Client: The target is a PadR family transcriptional regulator: MILVRKCSRQTLALLGALMEQPRTWQHGYELSKGTGLKSGTLYPILIRLSDQGLLDSRWKDAERPGRPPRHVYRLTGSGLALAREQVRVAAESGFGLRPIKAGER

The starting antibody Fv is: VH: QITLKESGPTLVKPTQTLTLTCTFSGFSLSTDNVMISWIRQPPGKALEWLASIDGDKPVGNNPSLKSRLTVTKDTSKNQVVLTMTNMDPVDTATYYCARASSRARPPYGMDIWGQGTLVTVSS VL: DIQMTQSPSSLSTSVGDRVTITCRASQDIGGILAWYQQKPGKAPKLLIYAASFLKSGVASRFSGSGSGTDFTFTISSLQPEDVATYFCQQALTPYFTFGQGTKLEIK

Modelled complex:
């Protein structure tokens, strides 16, 4: 039997934030605030998820004219399925999704 | 093998319109979800982004150049075309087309570049 | 509108030396920064994306770090073939902006 590998706490926090509004495109700064992940941790996870086909991204036009577009993210169908499974697995083991505090691993 | 190549005039007169064509191979704008960007570099100076287009539509134009720029595509010919109106000697530069990462990833830079074409604007 | 300030503008050092180049963004760009190498008469070559990810096929002596507004590019041991101009670029927005470049030479 092959053991299913759990996501890291940081990855689970990001998946949870993306799952809360799965049809909504979210900015990196919103994901950073919602998870407590700093830019140096957040973007490597976003890149890894995108490389695995679990995350979509696009440019979103600014609401104010003249402001440049910003990059936004949401889970793919495959990403949402994985996120739901990982949250279910974490809940069965008592691991909860919460923002990462400074100094946590 | 993925390639891009710029083509067009190497000398234009002030006030004329520049038309440059980027011909690419080894990928498709419509199915591979990539972006083509036009960038220029005046001799000895920094790179300047001009305009970008993906498989759906133009992504944007450099606001400092106002409406001088138009970017279009012809997916049947694997071409992207940049048009720049009212050329001036300060627009003398090497012009590049480049491919950005797939749209399934954040665009972190341009991974494939054409060789560039020097366009001189002089009377 | 996001300005990239790069330093130094030029650098002359010896083969085997550690090289450090810095780039500062006028506003928080997260980690969405790329580093390019450009040799005379050639197109730029992407070395590093997302501040710290080495592009496939790029030598491991190249590295990048930073987030927010302050970024660093490092060559751990300079080689003769590394003589080039190096640029940073923000990609937080599709309105890409580039640093002015650092010309790297060997003494």
């Amino acid at each position: 039997m092959i053991l299913v590998r759990k996501c890291s706490r940081q990855t689970l926090a990001l998946l949870g934030a993306l799952m809360e509004q799965p049809r909504t495109w979210q900015h990196g700064y919103e994901l950073s605030k919602g998870t407590g992940l700093k830019s140096g941790t957040l973007y490597p996870i976003l890149i890894r998820l995108s490389d695995q086909g679990l995350l979509d991204s696009r440019w979103k036009d600014a609401e104010r004219p003249g402001r440049p577009p910003r990059h936004v993210y949401r889970l793919t169908g495959s990403g949402l399925a994985l996120a739901r499974e990982q949250v279910r697995v974490a809940a069965e083991s008592g691991f909860g999704l919460r923002p990462i505090k400074a100094g946590e691993r | 093998q993925i390639t891009l190549k710029e083509s067009g005039p190497t000398l234009v007169k002030p006030t004329q319109t520049l038309t440059l064509t980027c011909t690419f191979s080894g990928f498709s704008l419509s199915t591979d979800n990539v972006m083509i960007s036009w960038i220029r570099q005046p001799p000895g100076k920094a790179l300047e982004w001009l305009a970008s287009i993906d498989g759906d539509k133009p992504v944007g134009n450099n606001p400092s150049l106002k409406s001088r720029l138009t970017v279009t595509k012809d997916t049947s010919k694997n071409q992207v075309v940049l048009t720049m109106t009212n050329m001036d000697p300060v627009d003398t530069a090497t012009y590049y087309c480049a491919r950005a990462s797939s749209r399934a990833r954040p665009p972190y830079g341009m991974d494939i570049w054409g060789q560039g074409t020097l366009v001189t604007v002089s009377s | 509108d996001i300005q990239m300030t790069q330093s130094p503008s030029s650098l002359s050092t010896s083969v085997g030396d550690r090289v450090t180049i810095t780039c500062r963004a006028s506003q928080d760009i997260g980690g969405i920064l790329a580093w390019y190498q450009q040799k005379p008469g050639k197109a730029p070559k992407l070395l590093i994306y997302a501040a710290s990810f080495l592009k496939s096929g790029v030598a491991s002596r190249f590295s990048g770090s930073g987030s927010g507004t302050d970024f660093t590019f490092t060559i751990s041991s300079l080689q003769p073939e590394d003589v080039a101009t190096y640029f940073c670029q923000q990609a937080l927005t599709p309105y890409f902006t580039f640093g002015q470049g650092t010309k790297l030479e060997i003494k």

Consultant: All structures and binding outcomes here are computed predictions, not laboratory measurements.

Client: Numbering each chain sequentially, with HC and LC marking the binder's heavy and light chains, does HC valine 59 to leucine compromise recognition? This CDR-H2 valine only grazes target Trp59.

Consultant: No, predicted recognition improves. Leucine rests against Trp59, probably because its longer hydrophobic side chain reaches the ring. HC Lys57 also gains a salt bridge to target Asp61, although CDR-H3 loses contacts with target Ser50 and Tyr73. This becomes the best design so far.

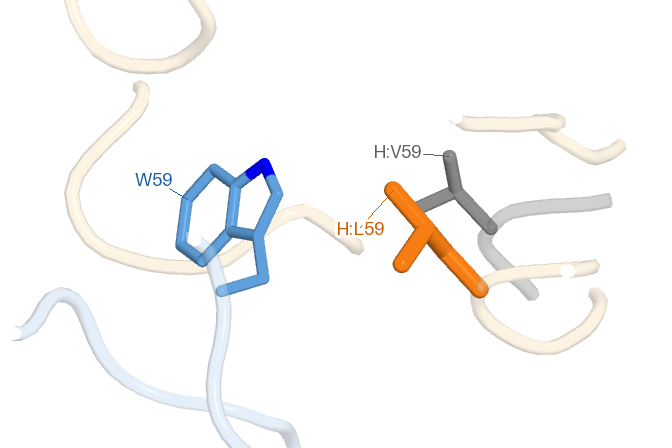
HC valine 59 to leucine beside target Trp59, with the old side chain gray, the new one orange and the target blue. These views use one predicted model apiece and draw its polar contacts as dashes; only those that persist from model to model count as bonds in the text.

Client: What happens to affinity with LC glutamine 27 to tyrosine and LC threonine 93 to leucine? The glutamine, in CDR-L1, brushes target Arg70; the threonine, in CDR-L3, lies against target Pro68.

Consultant: Predicted affinity falls sharply, and both are dropped. No reliable binding arrangement emerges, so contacts cannot explain the loss or single out either mutation.

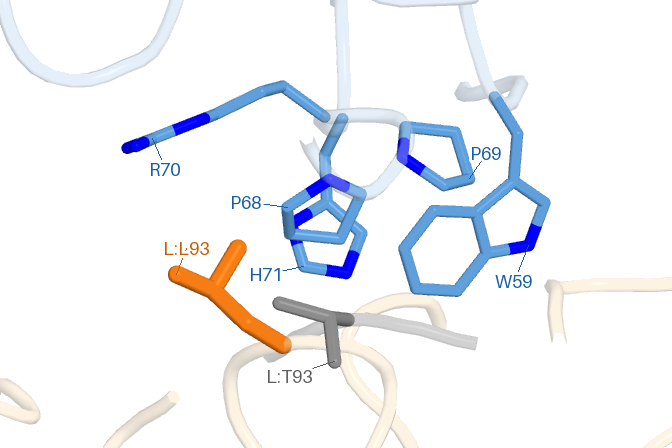
LC threonine 93 to leucine, with target Pro68, Pro69 and Arg70.

Client: Is it deleterious to combine LC glycine 31 to phenylalanine, proline 94 to isoleucine and tyrosine 95 to isoleucine? The CDR-L1 glycine skims target Tyr43 and Ile47. In CDR-L3, the proline meets target Trp59 and Pro69, and the tyrosine meets Pro68 and Pro69.

Consultant: Yes, severely so in the prediction, and none is kept. The binder cannot be placed with confidence. Crowding or altered loop shape could be responsible.

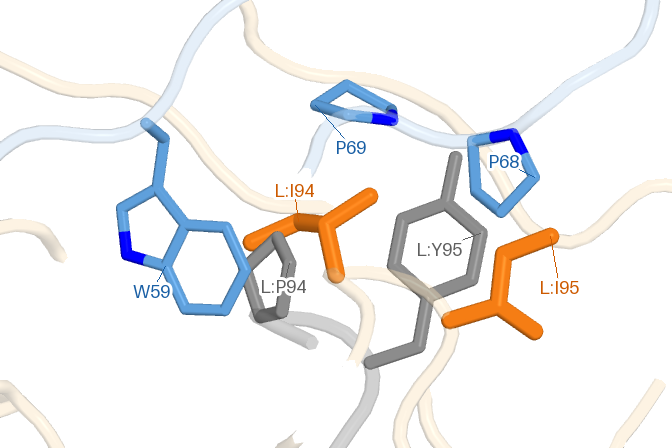
LC proline 94 and tyrosine 95, each to isoleucine, with target Trp59, Pro68 and Pro69.

Client: Would you expect LC proline 94 to serine alone to destabilise the complex, given that proline's contacts with target Trp59 and Pro69?

Consultant: No, predicted stability stays about the same, and proline remains. Serine keeps both contacts and adds a hydrogen bond between its backbone and that of Pro69. LC Phe96 reaches target Trp59 while HC Pro106 leaves target His71, so gains and losses may cancel.

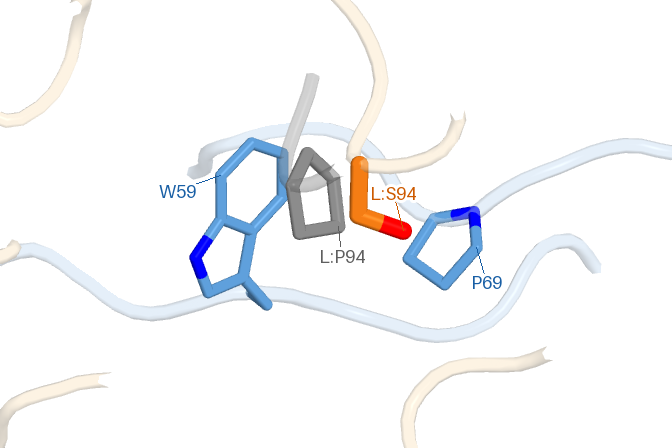
LC proline 94 to serine, with target Trp59 and Pro69.

Client: Suppose the step is LC glycine 30 to glutamate, where CDR-L1 hardly reaches target Ser39 and Tyr43. What happens to binding?

Consultant: Predicted binding increases, and the mutation is kept. Glutamate lies against Tyr43, hydrogen-bonds to it and forms a salt bridge with target Arg70. Those additions seem to outweigh a lost contact between LC Ala50 and target Ile47.

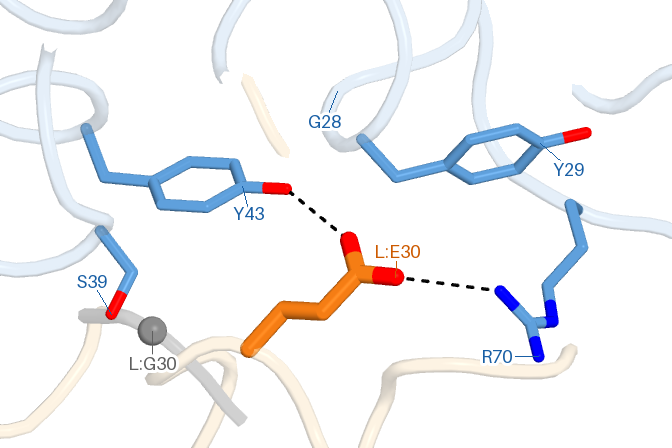
LC glycine 30 to glutamate, with target Ser39, Tyr43 and Arg70.

Client: Is binding lost with LC threonine 93 to tryptophan, at the contact with target Pro68?

Consultant: Yes, predicted binding declines steeply, so threonine stays. There is no trustworthy structure to inspect, but both designs with a larger, more hydrophobic residue here fare badly, which suggests limited room.

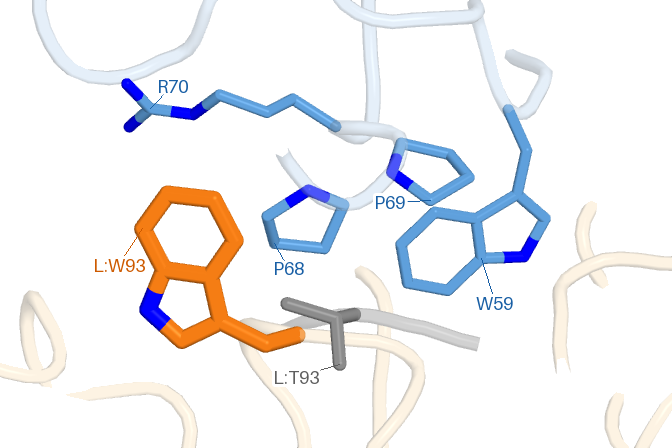
LC threonine 93 to tryptophan, with target Pro68, Pro69 and Arg70.

Client: Does HC arginine 105 to glycine compromise recognition? In the best design so far, this CDR-H3 residue touches target Ser50, makes backbone hydrogen bonds to Ser50 and Ser57, and pairs with Asp51.

Consultant: No, predicted recognition is essentially unaffected, and the mutation is not adopted. Glycine retains only glancing contacts. Perhaps arginine's interactions barely repay the cost of immobilising and dehydrating a long, charged side chain.

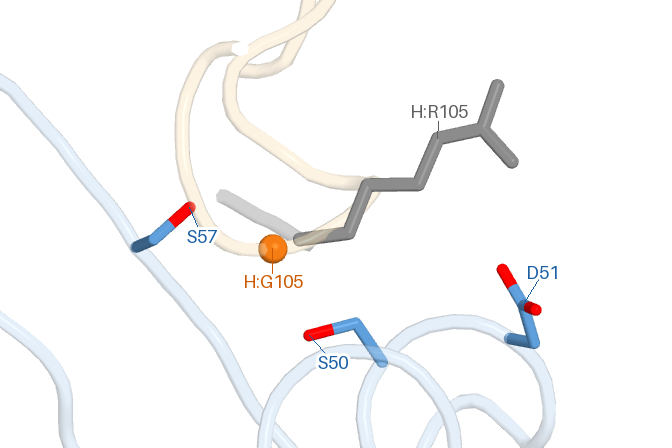
HC arginine 105 to glycine, with target Ser50, Asp51 and Ser57.

Client: What happens to affinity with LC glutamate 30 to leucine, replacing the partner of target Tyr43 and Arg70?

Consultant: Computed affinity falls, so glutamate stays. Leucine sits against target Ser39 and Tyr43, and LC Ala50 regains target Ile47, but the hydrogen bond and salt bridge disappear. Packing alone apparently cannot replace them.

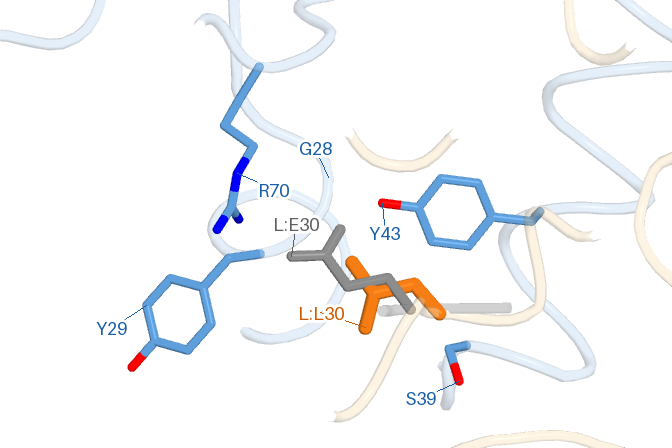
LC glutamate 30 to leucine, with target Ser39, Tyr43 and Arg70.

Client: Is LC leucine 92 to glutamate deleterious? This CDR-L3 leucine leans on target Arg70.

Consultant: Yes, it is predicted to be deleterious and is discarded. The new glutamate scarcely contacts target His27, Trp59 or Arg70, and LC Glu30 loses its salt bridge. Leucine may hold the arginine in position, so an opposite charge is not automatically a better neighbour.

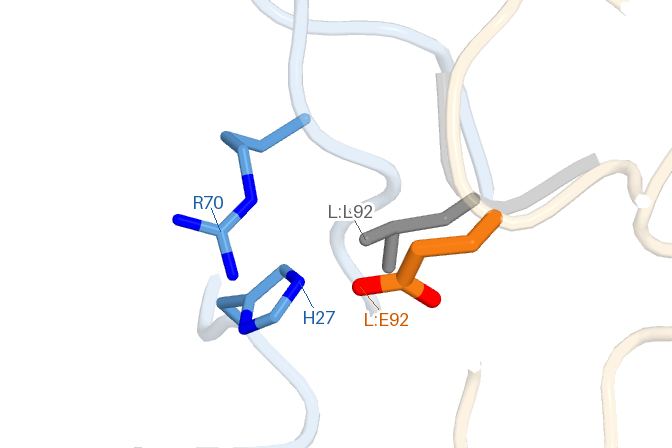
LC leucine 92 to glutamate, with target His27 and Arg70.

Client: Would you expect HC lysine 57 to arginine, LC isoleucine 32 to leucine and LC phenylalanine 53 to isoleucine to destabilise the complex? The CDR-H2 lysine pairs with target Asp61, the CDR-L1 isoleucine meets target Tyr43, and the CDR-L2 phenylalanine covers target Pro44 and Ile47.

Consultant: No, the modelled complex is likely stabilised, and all three carry forward. Arginine keeps the salt bridge and adds a hydrogen bond to target Trp59's backbone. Leucine still meets Tyr43, while isoleucine retains only Pro44. The extra bond may help, but no mutation is tested alone.

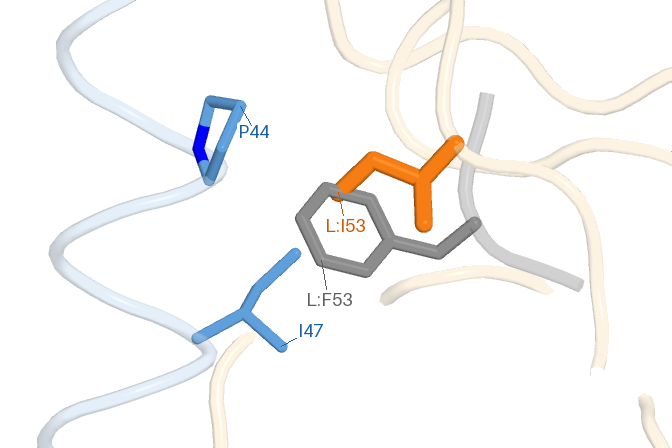
LC phenylalanine 53 to isoleucine, with target Pro44 and Ile47.

Client: Take LC glutamate 30 to arginine with LC tyrosine 95 to asparagine. The glutamate engages target Tyr43 and Arg70, the tyrosine target Pro68 and Pro69. What happens to binding?

Consultant: Predicted binding decreases greatly, and neither is kept. Arginine touches target Tyr29 but brings positive charge near Arg70, while asparagine merely brushes Pro68. Repulsion and lost ring-to-proline packing could both contribute.

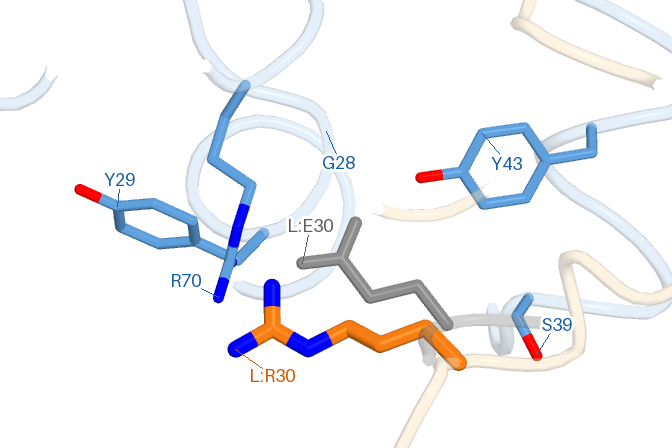
LC glutamate 30 to arginine, with target Tyr29, Tyr43 and Arg70.

Client: Is binding lost with HC arginine 105 to glycine plus HC tyrosine 108 to arginine, both in CDR-H3? The old arginine now only skims target Ser50, Ser57 and His71; the tyrosine rests on target Ile47.

Consultant: No, a gain is predicted, and both join the best design so far. Glycine's backbone hydrogen-bonds to Ser57, while HC Arg108 hydrogen-bonds to Ser50 and forms a salt bridge with target Asp51. Glycine alone is neutral in an earlier design, which suggests that the new arginine, or the pairing, suits this polar patch.

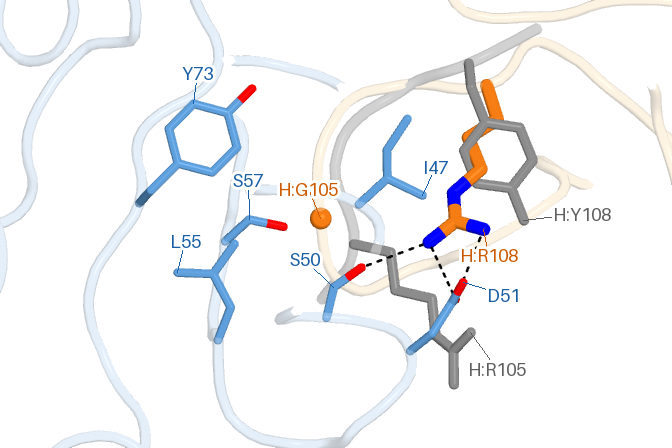
HC arginine 105 to glycine and tyrosine 108 to arginine, with target Ile47, Ser50, Asp51 and Ser57.

Client: Does HC arginine 108 to methionine with LC leucine 92 to valine compromise recognition? The arginine holds target Ser50 and Asp51, and the leucine touches target Arg70.

Consultant: Yes, predicted recognition is compromised, and both are dropped. Valine still meets Arg70, but uncharged methionine finds no lasting contact. The missing polar bonds are the likelier cause, though valine may contribute.

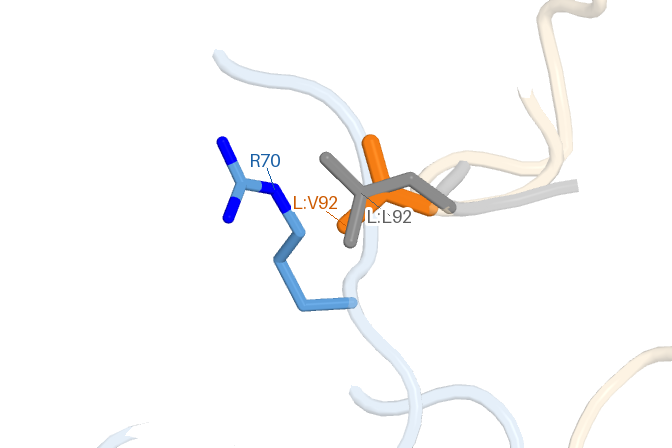
LC leucine 92 to valine, with target Arg70.

Client: What happens to affinity with HC aspartate 54 to phenylalanine, arginine 57 to lysine and proline 107 to glutamine? In CDR-H2, the aspartate grazes target Trp59 and the arginine pairs with Asp61. The CDR-H3 proline fits against target Trp59 and His71.

Consultant: Predicted affinity falls, and none carries forward. Phenylalanine settles against Trp59 and HC Arg103 gains a salt bridge to target Asp51, but lysine has no stable partner and glutamine hardly reaches either ring. Those losses plausibly outweigh the gains.

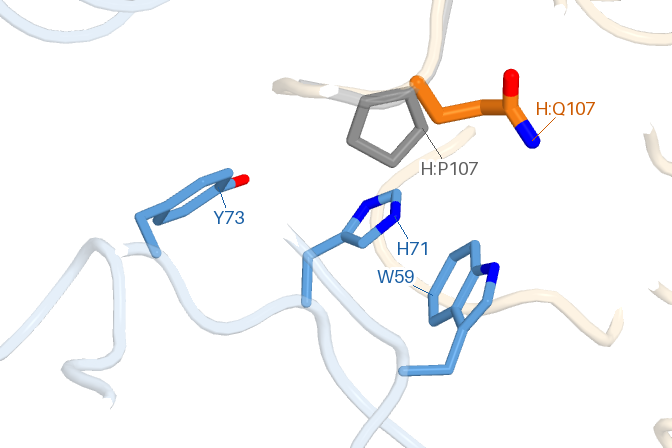
HC proline 107 to glutamine, with target Trp59, His71 and Tyr73.

Client: Is LC alanine 91 to serine deleterious? This CDR-L3 alanine has only marginal contact with target Trp59.

Consultant: No, it is predicted to be neutral, and alanine stays. Serine is equally peripheral, so its hydroxyl probably adds little.

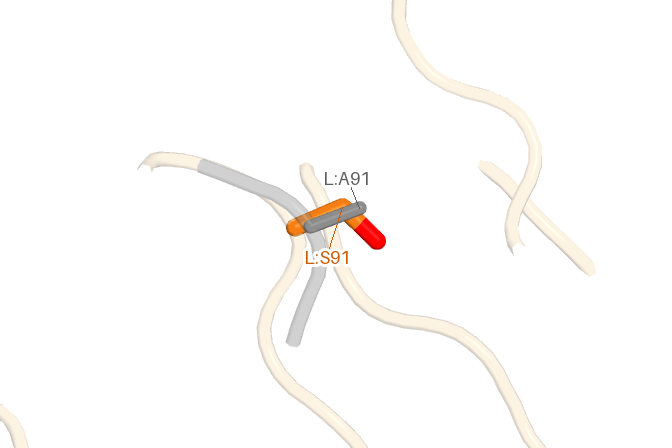
LC alanine 91 to serine, with no target residue near enough to draw.

Client: Would you expect LC glycine 31 to alanine and LC proline 94 to alanine to destabilise the complex? The glycine now brushes target Ser39; the proline contacts target Trp59 and Pro69.

Consultant: No, the modelled complex is likely stabilised, and both are kept. LC Ala31 rests against Ser39, and LC Ala94 keeps proline's contacts while adding a backbone hydrogen bond to Pro69. LC Ile53 also reaches target Ile47, and LC Phe96 reaches Trp59. Serine makes the same backbone bond without a net gain, so the added packing may matter, but neither mutation can take sole credit.

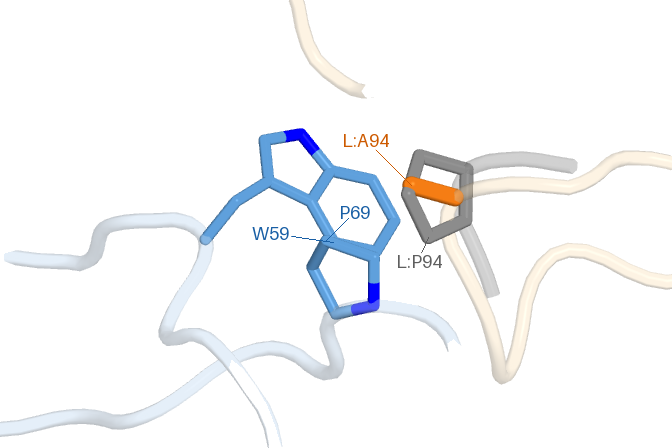
LC proline 94 to alanine, with target Trp59 and Pro69.

Client: Which design is best overall?

Consultant: That one, predicted to bind far better than the start: VH: QITLKESGPTLVKPTQTLTLTCTFSGFSLSTDNVMISWIRQPPGKALEWLASIDGDRPLGNNPSLKSRLTVTKDTSKNQVVLTMTNMDPVDTATYYCARASSRAGPPRGMDIWGQGTLVTVSS VL: DIQMTQSPSSLSTSVGDRVTITCRASQDIEALLAWYQQKPGKAPKLLIYAASILKSGVASRFSGSGSGTDFTFTISSLQPEDVATYFCQQALTAYFTFGQGTKLEIK

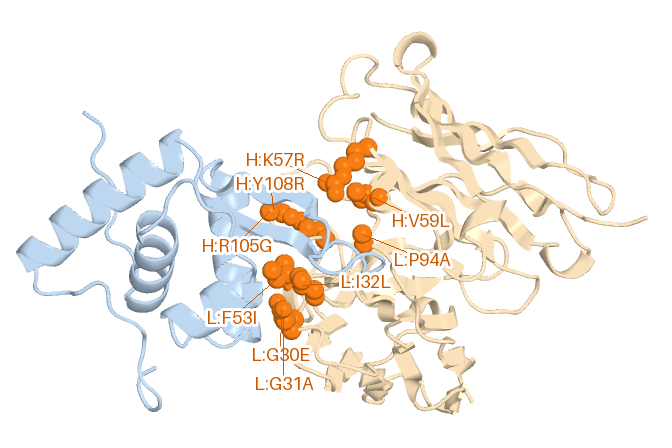
The final complex, with the target pale blue, the binder pale orange and side chains that differ from the start as orange spheres.

Client: What does this target want from a binder?

Consultant: The predictions favor nonpolar packing around target Trp59, supplied by HC Met35, Leu59 and Pro107 and LC Ala94 and Phe96. The target helix bearing Tyr43, Pro44 and Ile47 takes similar cover from HC Pro106 and LC Leu32, Tyr49 and Ile53. LC Leu92, Thr93 and Tyr95 line the target's Pro68 to Arg70 stretch.

They also favor well-placed polar groups: HC Arg57 facing target Asp61, HC Arg108 facing target Ser50 and Asp51, and LC Glu30 bonding to target Tyr43, although its Arg70 salt bridge is not seen in the final design. Small residues suit HC 105 and LC 31 and 94.

They argue against leucine at LC 30, glutamate at LC 92 and bulk at LC 93. Less certainly, since the mutations come in groups, they disfavor positive charge at LC 30 and giving up LC Tyr95, HC Pro107 or HC Arg108.